Researcher: How does an antibody grip a patch where exposed methionine and leucine side chains lie among charged residues? That is the problem posed by this PqqD family protein from Oceanospirillaceae.

The target is: MNPDSPHWVPSLAPGIRLYFDDQSRRWVVKAPQQVVFLDPLSLDVLRACDGDRSLMQIALYMDALEHRPGRAWLEVVSDVVRHFESRGMLRCRLASSVLALTGR

The starting antibody Fv is: VH: QVQLVESGGGLVKPGGSLRLSCAASGFTLSKYKMNWVRQAPGKGLEWVGRISRKARGGTTDHAAPVKGRFAISRDDSENTLYLQMNSLKTEDTAVYYCTTLSFLFTKNTFVGFDVWGQGTMVTVSS VL: DIQMTQSPSSLSASVGDRVTITCRAGQSIYEFLNWYQQKPGKAPKLLIYAAFNLQSGVPSRFSGSGSGTDFTLTISSLQREDFATYYCQQFYSGWSFGGGTKVEIK

Modeller: Every structure and binding outcome here is computed, not measured. Numbering is sequential along each chain; binder residues are labelled heavy or light, and all others are the target's. Initially, the binder's aromatic rings cover Met56, Leu60 and Leu74, while its basic side chains pair with Asp63 and Glu66. This is our first baseline, meaning the best design so far.

Researcher: Heavy Phe105 rests against target Arg53 and Tyr61, and light Tyr92 touches Ala72 and hydrogen-bonds to Glu75. Would glutamine and histidine in their respective places hurt the grip?

Modeller: Yes, predicted binding weakens greatly. No reliable pose emerges, so lost packing and a lost hydrogen bond are only possible causes.

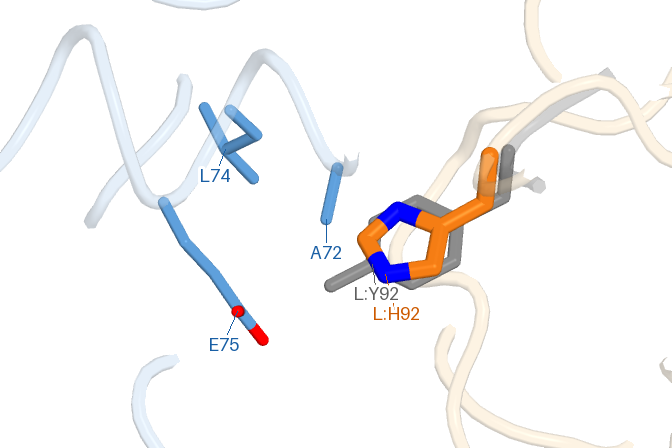
Histidine in place of light Tyr92, with the old side chain gray, the new one orange, and target Ala72, Leu74 and Glu75 blue. Each close-up shows one of several predicted models, with close polar atoms joined by dashes; some don't hold up in repeat predictions, and the text doesn't count them.

Researcher: Can lysine in place of heavy Thr109, with asparagine in place of light Ser93, be regarded as beneficial? Neither old residue has a steady target contact.

Modeller: Yes, the predicted benefit is large, and this becomes the baseline. The asparagine reaches Ala72, while the lysine finds no lasting partner. The added contact may help, but neither change is tested alone.

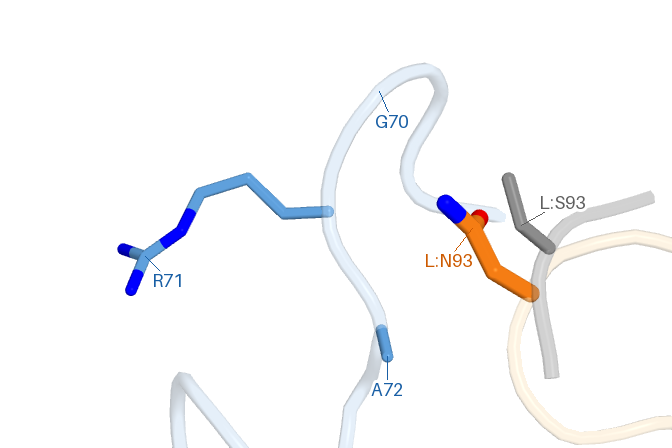
Asparagine in place of light Ser93, with target Gly70, Arg71 and Ala72.

Researcher: What happens with threonine back in place of the noncontacting heavy Lys109, and tyrosine in place of light Asn93, which touches Ala72?

Modeller: Predicted binding stays about level, so the baseline stands. The tyrosine lies along Gly70, Arg71 and Ala72 and hydrogen-bonds to the Gly70 backbone. Those contacts may add little, or removing the lysine may offset them.

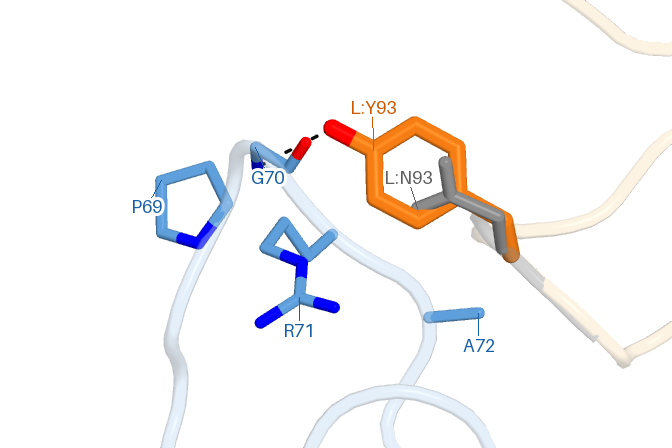
Tyrosine in place of light Asn93, with target Pro69 through Ala72.

Researcher: Heavy Lys33 holds Asp63 by a salt bridge and a backbone hydrogen bond, while light Phe52 now has no consistent contact. Would asparagine in place of the lysine and proline in place of the phenylalanine hurt?

Modeller: Yes, binding is expected to be much weaker, with no dependable pose. Asparagine cannot supply the charge, and proline may distort its loop; either could be responsible.

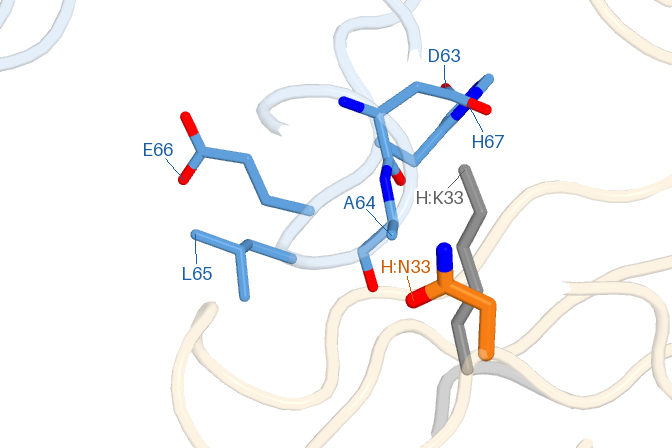
Asparagine in place of heavy Lys33, laid onto the earlier pose, with target Asp63 through His67.

Researcher: Light Phe32 sits against Met56, Ala59, Leu60 and Leu74. Is serine in its place beneficial?

Modeller: No, it is predicted to be highly detrimental. Serine only grazes Met56 and loses the other three. A small polar group probably leaves this hydrophobic patch uncovered.

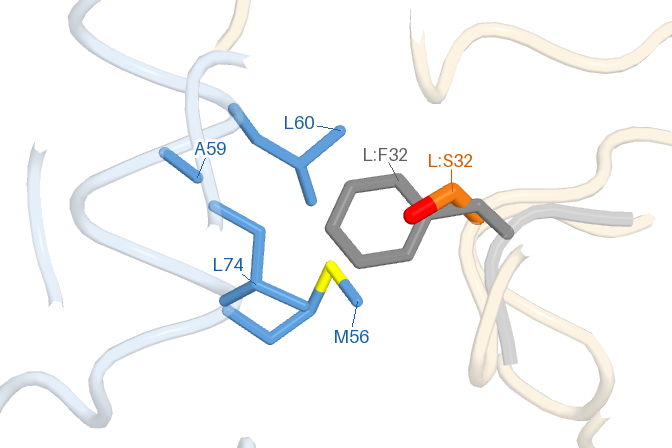
Serine in place of light Phe32, with target Met56, Ala59, Leu60 and Leu74.

Researcher: What happens with tyrosine in place of both light Phe32, on that patch, and light Asn93, beside Ala72?

Modeller: Modelled binding deteriorates sharply, and the pose is uncertain. Light Tyr93 was tolerated in an earlier design, so suspicion falls on the hydroxyl brought to the hydrophobic patch.

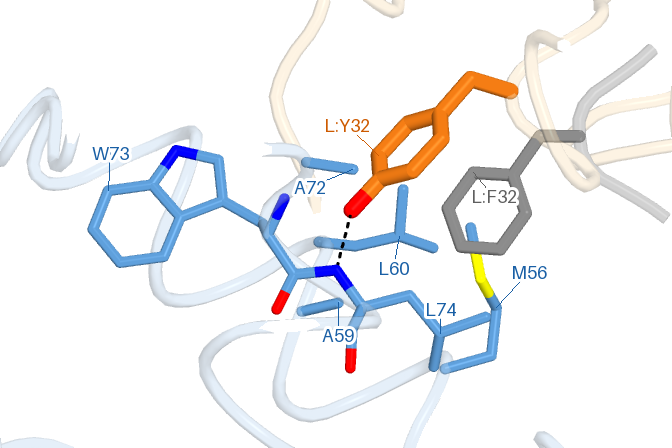
Tyrosine in place of light Phe32, with target Met56, Ala59, Leu60 and Leu74.

Researcher: Heavy Arg53 touches Leu65 and hydrogen-bonds to its backbone. Would leucine in place of that arginine hurt the grip?

Modeller: No, it is predicted to improve it, and the baseline takes this change. The leucine only brushes Ala64 and Leu65, while light Asn93 gains contact with Arg71. Such light contact hardly explains the gain, though it may help to have one less charge to strip of water.

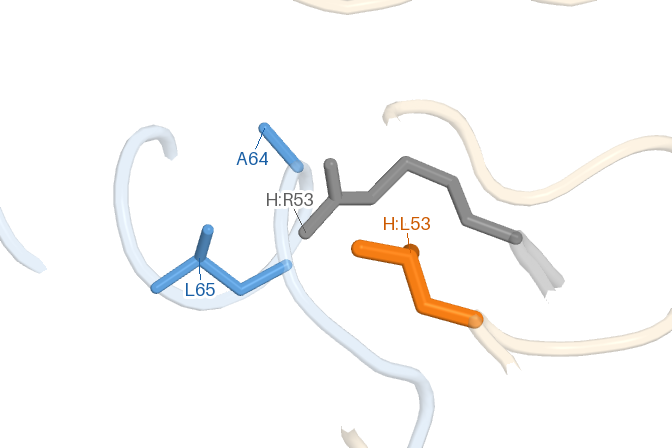
Leucine in place of heavy Arg53, with target Ala64 and Leu65.

Researcher: Heavy Phe105 now meets target Arg53 and Gln57, and light Tyr30 meets Asp4, Pro6 and Leu74. Can arginine and lysine in their respective places count as beneficial?

Modeller: No, computed binding is far worse, without a trustworthy pose. Two rings are lost, and the new arginine might be repelled by target Arg53, but the effects cannot be separated.

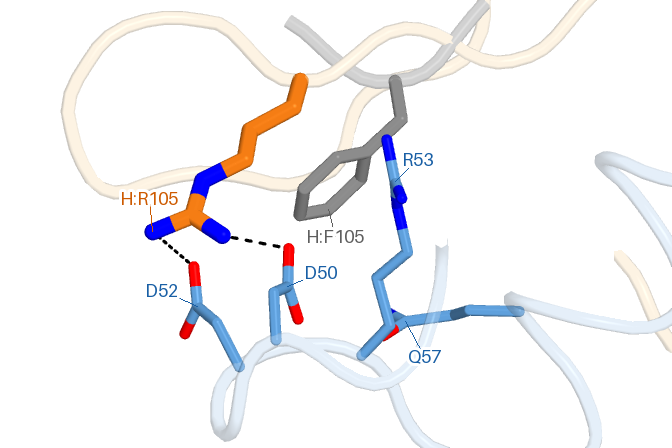
Arginine in place of heavy Phe105, with target Asp50, Asp52, Arg53 and Gln57.

Researcher: What happens with asparagine in place of heavy Ser102, which grazes Ala64, and leucine in place of heavy Phe110, which contacts Gln57 and Leu60?

Modeller: Binding is expected to stay level, and neither change is kept. The asparagine also just grazes Ala64, and the leucine retains only Leu60, suggesting that the Gln57 contact is dispensable.

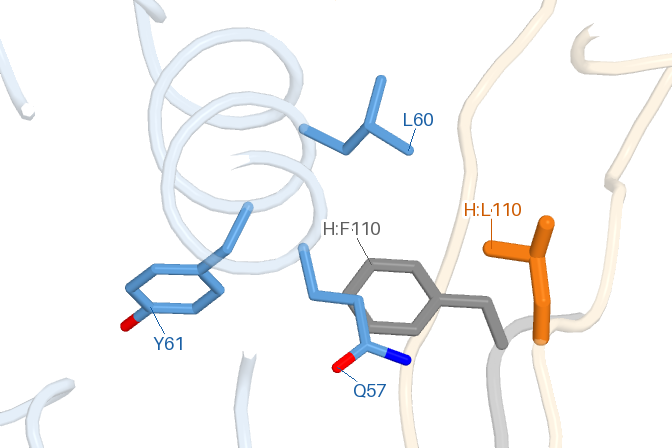
Leucine in place of heavy Phe110, with target Gln57, Leu60 and Tyr61.

Researcher: Heavy Lys33 currently pairs with Asp63, bonds to the Asp63 and Glu66 backbones and touches His67. Light Phe32 covers Met56, Leu60 and Leu74. Would histidine in place of the lysine and tyrosine in place of the phenylalanine hurt?

Modeller: Yes, the predicted grip is far weaker, and the binder cannot be placed reliably. Short, mostly neutral histidine probably loses the salt bridge, and the tyrosine hydroxyl may carry its own cost.

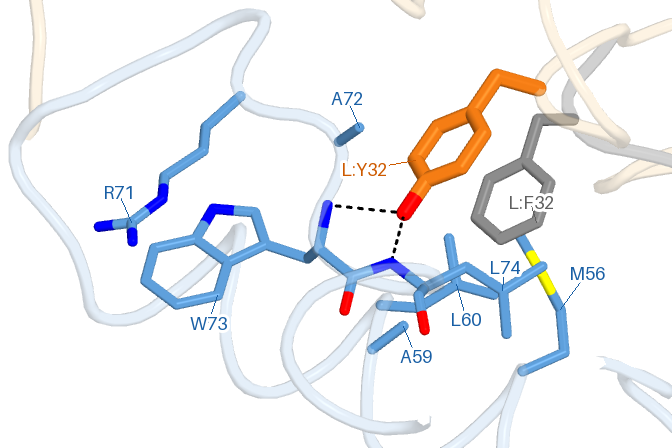
Tyrosine in place of light Phe32, with target Met56, Ala59, Leu60 and Arg71 through Leu74.

Researcher: Is there a benefit from valine in place of heavy Thr106, which has no steady contact, plus isoleucine in place of light Phe91, which leans on Leu60?

Modeller: Yes, predicted binding improves, and both changes enter the baseline. The isoleucine still meets Leu60 and the valine gains no partner, so the contacts explain neither the gain nor which change supplies it.

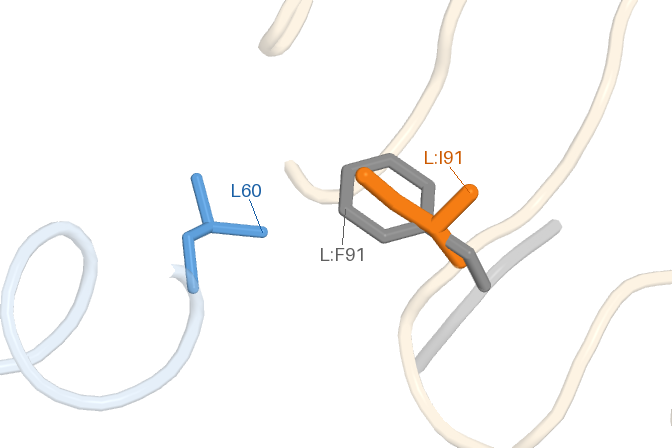
Isoleucine in place of light Phe91, with target Leu60.

Researcher: What happens with lysine in place of heavy Arg50, which lies against His67, and tyrosine in place of light Phe32, on Met56, Ala59, Leu60 and Leu74?

Modeller: Computed binding deteriorates greatly. The lysine loses His67, and heavy Asp61 loses its hydrogen bond to that histidine. The tyrosine gives up Ala59 but bonds to the Leu74 backbone. That bond may not repay burying a hydroxyl, though the losses at His67 could matter as much.

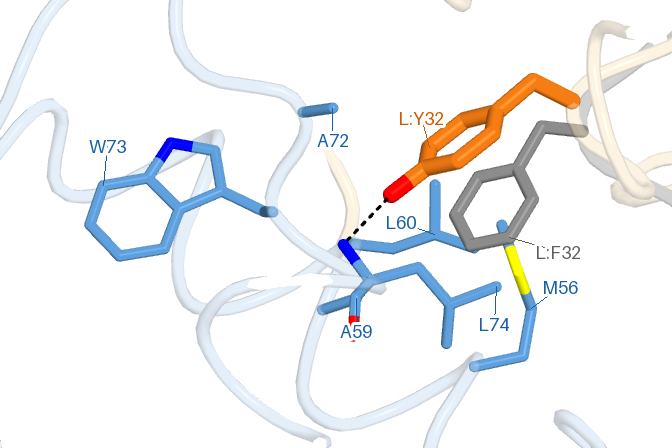
Tyrosine in place of light Phe32, with target Met56, Ala59, Leu60 and Ala72 through Leu74.

Researcher: Heavy Phe103 and heavy Phe110 both touch Leu60, and the latter also Gln57. Would leucine in place of each hurt?

Modeller: No, binding is predicted to hold steady, and the baseline is unchanged. Both leucines reach Leu60, though the Gln57 contact goes. These positions seem to need hydrophobic bulk more than an aromatic ring.

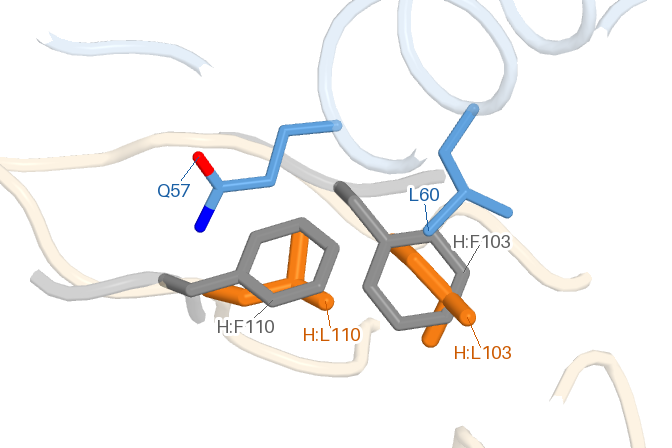
Leucines in place of heavy Phe103 and heavy Phe110, with target Gln57 and Leu60.

Researcher: Heavy Leu53 touches Leu65, while light Tyr92 contacts Ala72 and Leu74 and hydrogen-bonds to Glu75. Are phenylalanine and leucine in their respective places beneficial?

Modeller: No, the pair is predicted to be very detrimental. The phenylalanine spreads over Ala64, Leu65 and Glu66, while heavy Arg56 loses Leu65 and heavy Asp61 loses His67. Light Leu92 keeps the packing but cannot bond to Glu75. Either that missing bond or disturbance from the larger ring could be the cause.

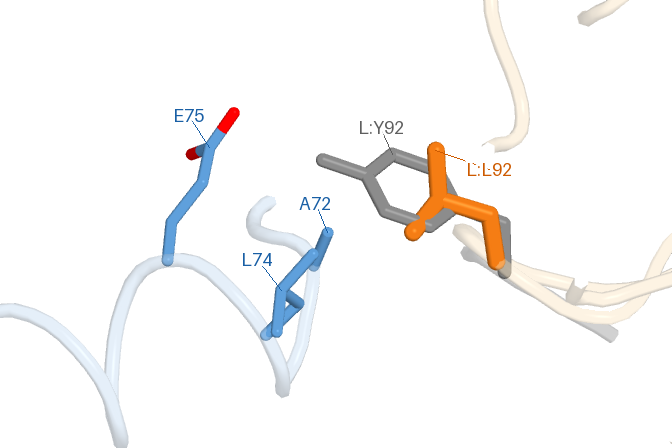
Leucine in place of light Tyr92, with target Ala72, Leu74 and Glu75.

Researcher: Heavy Arg56 forms salt bridges with Asp44 and Glu66 and touches Leu65. Would leucine in its place hurt, alongside isoleucine in place of light Tyr92, the partner of Ala72, Leu74 and Glu75?

Modeller: Yes, modelled binding falls steeply, with no convincing pose. Neither hydrocarbon side chain can pair with those acidic groups, which plausibly explains the loss.

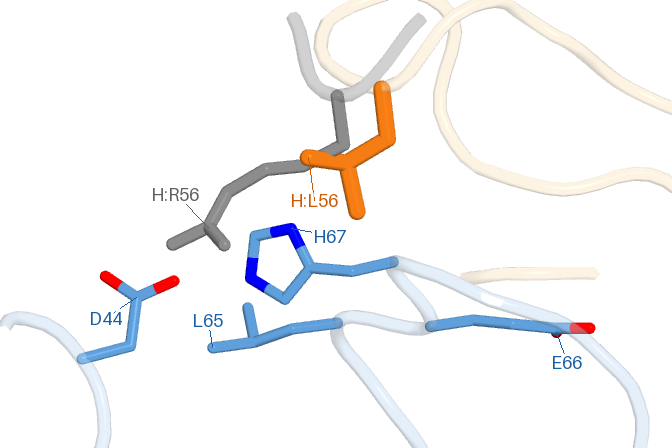
Leucine in place of heavy Arg56, with target Asp44, Leu65, Glu66 and His67.

Researcher: Can valine in place of light Phe32, over Met56, Ala59, Leu60 and Leu74, be regarded as beneficial?

Modeller: No, it is predicted to be detrimental. Valine reaches only Met56. Being hydrophobic is apparently not enough without the size to span the patch.

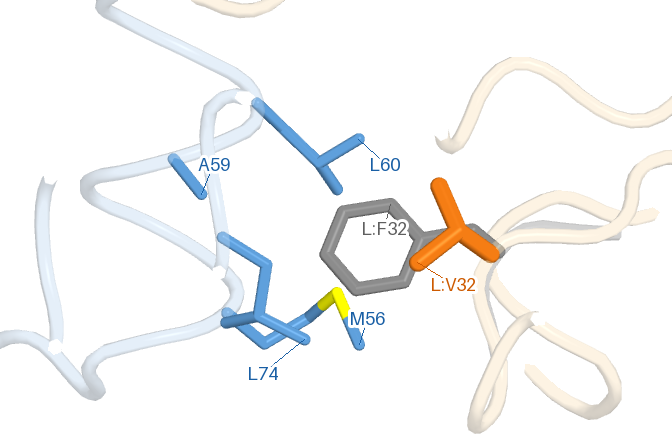
Valine in place of light Phe32, with target Met56, Ala59, Leu60 and Leu74.

Researcher: What happens with methionine in place of heavy Phe105, now against target Asp52 and Arg53?

Modeller: Predicted binding stays about level, and the change is not kept. Methionine loses Asp52 but still lies on target Arg53, so a flexible nonpolar chain seems an adequate substitute.

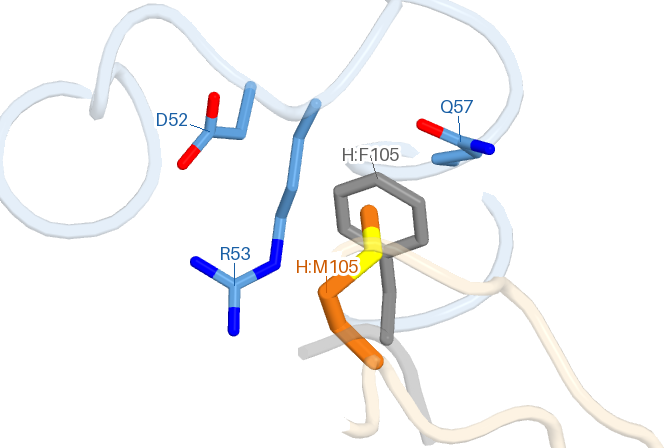
Methionine in place of heavy Phe105, with target Asp52, Arg53 and Gln57.

Researcher: Which design is best overall?

Modeller: The one with leucine in place of heavy Arg53, valine in place of heavy Thr106, lysine in place of heavy Thr109, isoleucine in place of light Phe91 and asparagine in place of light Ser93. It is predicted to bind far better than the start, with a confidently modelled interface.

Its sequence is: VH: QVQLVESGGGLVKPGGSLRLSCAASGFTLSKYKMNWVRQAPGKGLEWVGRISLKARGGTTDHAAPVKGRFAISRDDSENTLYLQMNSLKTEDTAVYYCTTLSFLFVKNKFVGFDVWGQGTMVTVSS VL: DIQMTQSPSSLSASVGDRVTITCRAGQSIYEFLNWYQQKPGKAPKLLIYAAFNLQSGVPSRFSGSGSGTDFTLTISSLQREDFATYYCQQIYNGWSFGGGTKVEIK

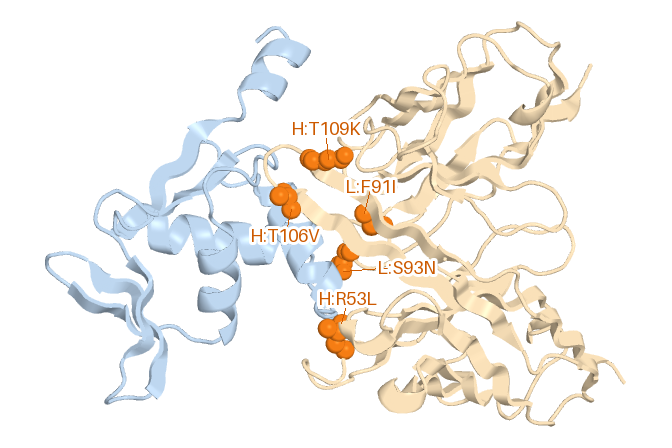
The whole final complex, with the target pale blue, the binder pale orange, and side chains that differ from the start as orange spheres.

Researcher: What does this target want from a binder?

Modeller: The predictions favor a nonpolar centre built on light Phe32, spanning Met56, Ala59, Leu60 and Leu74. Serine and valine each do worse there, as does every design with tyrosine, though tyrosine never comes alone. Around Leu60 they favor light Ile91, with phenylalanine or leucine at heavy 103 and 110. Heavy 105 accepts phenylalanine or methionine, and heavy 53 prefers leucine to arginine.

At the rim, they favor matched polar partners: heavy Lys33 for Asp63, heavy Arg56 for Asp44 and Glu66, heavy Arg50 and heavy Asp61 for His67, and light Tyr92 for Glu75, with light Asn93 beside Ala72. That evidence comes from modelled contacts and paired changes, so each individual contribution is less certain. Overall, the predictions argue against shrinking the central ring, adding polarity to it, or removing the partners of the target's acidic residues.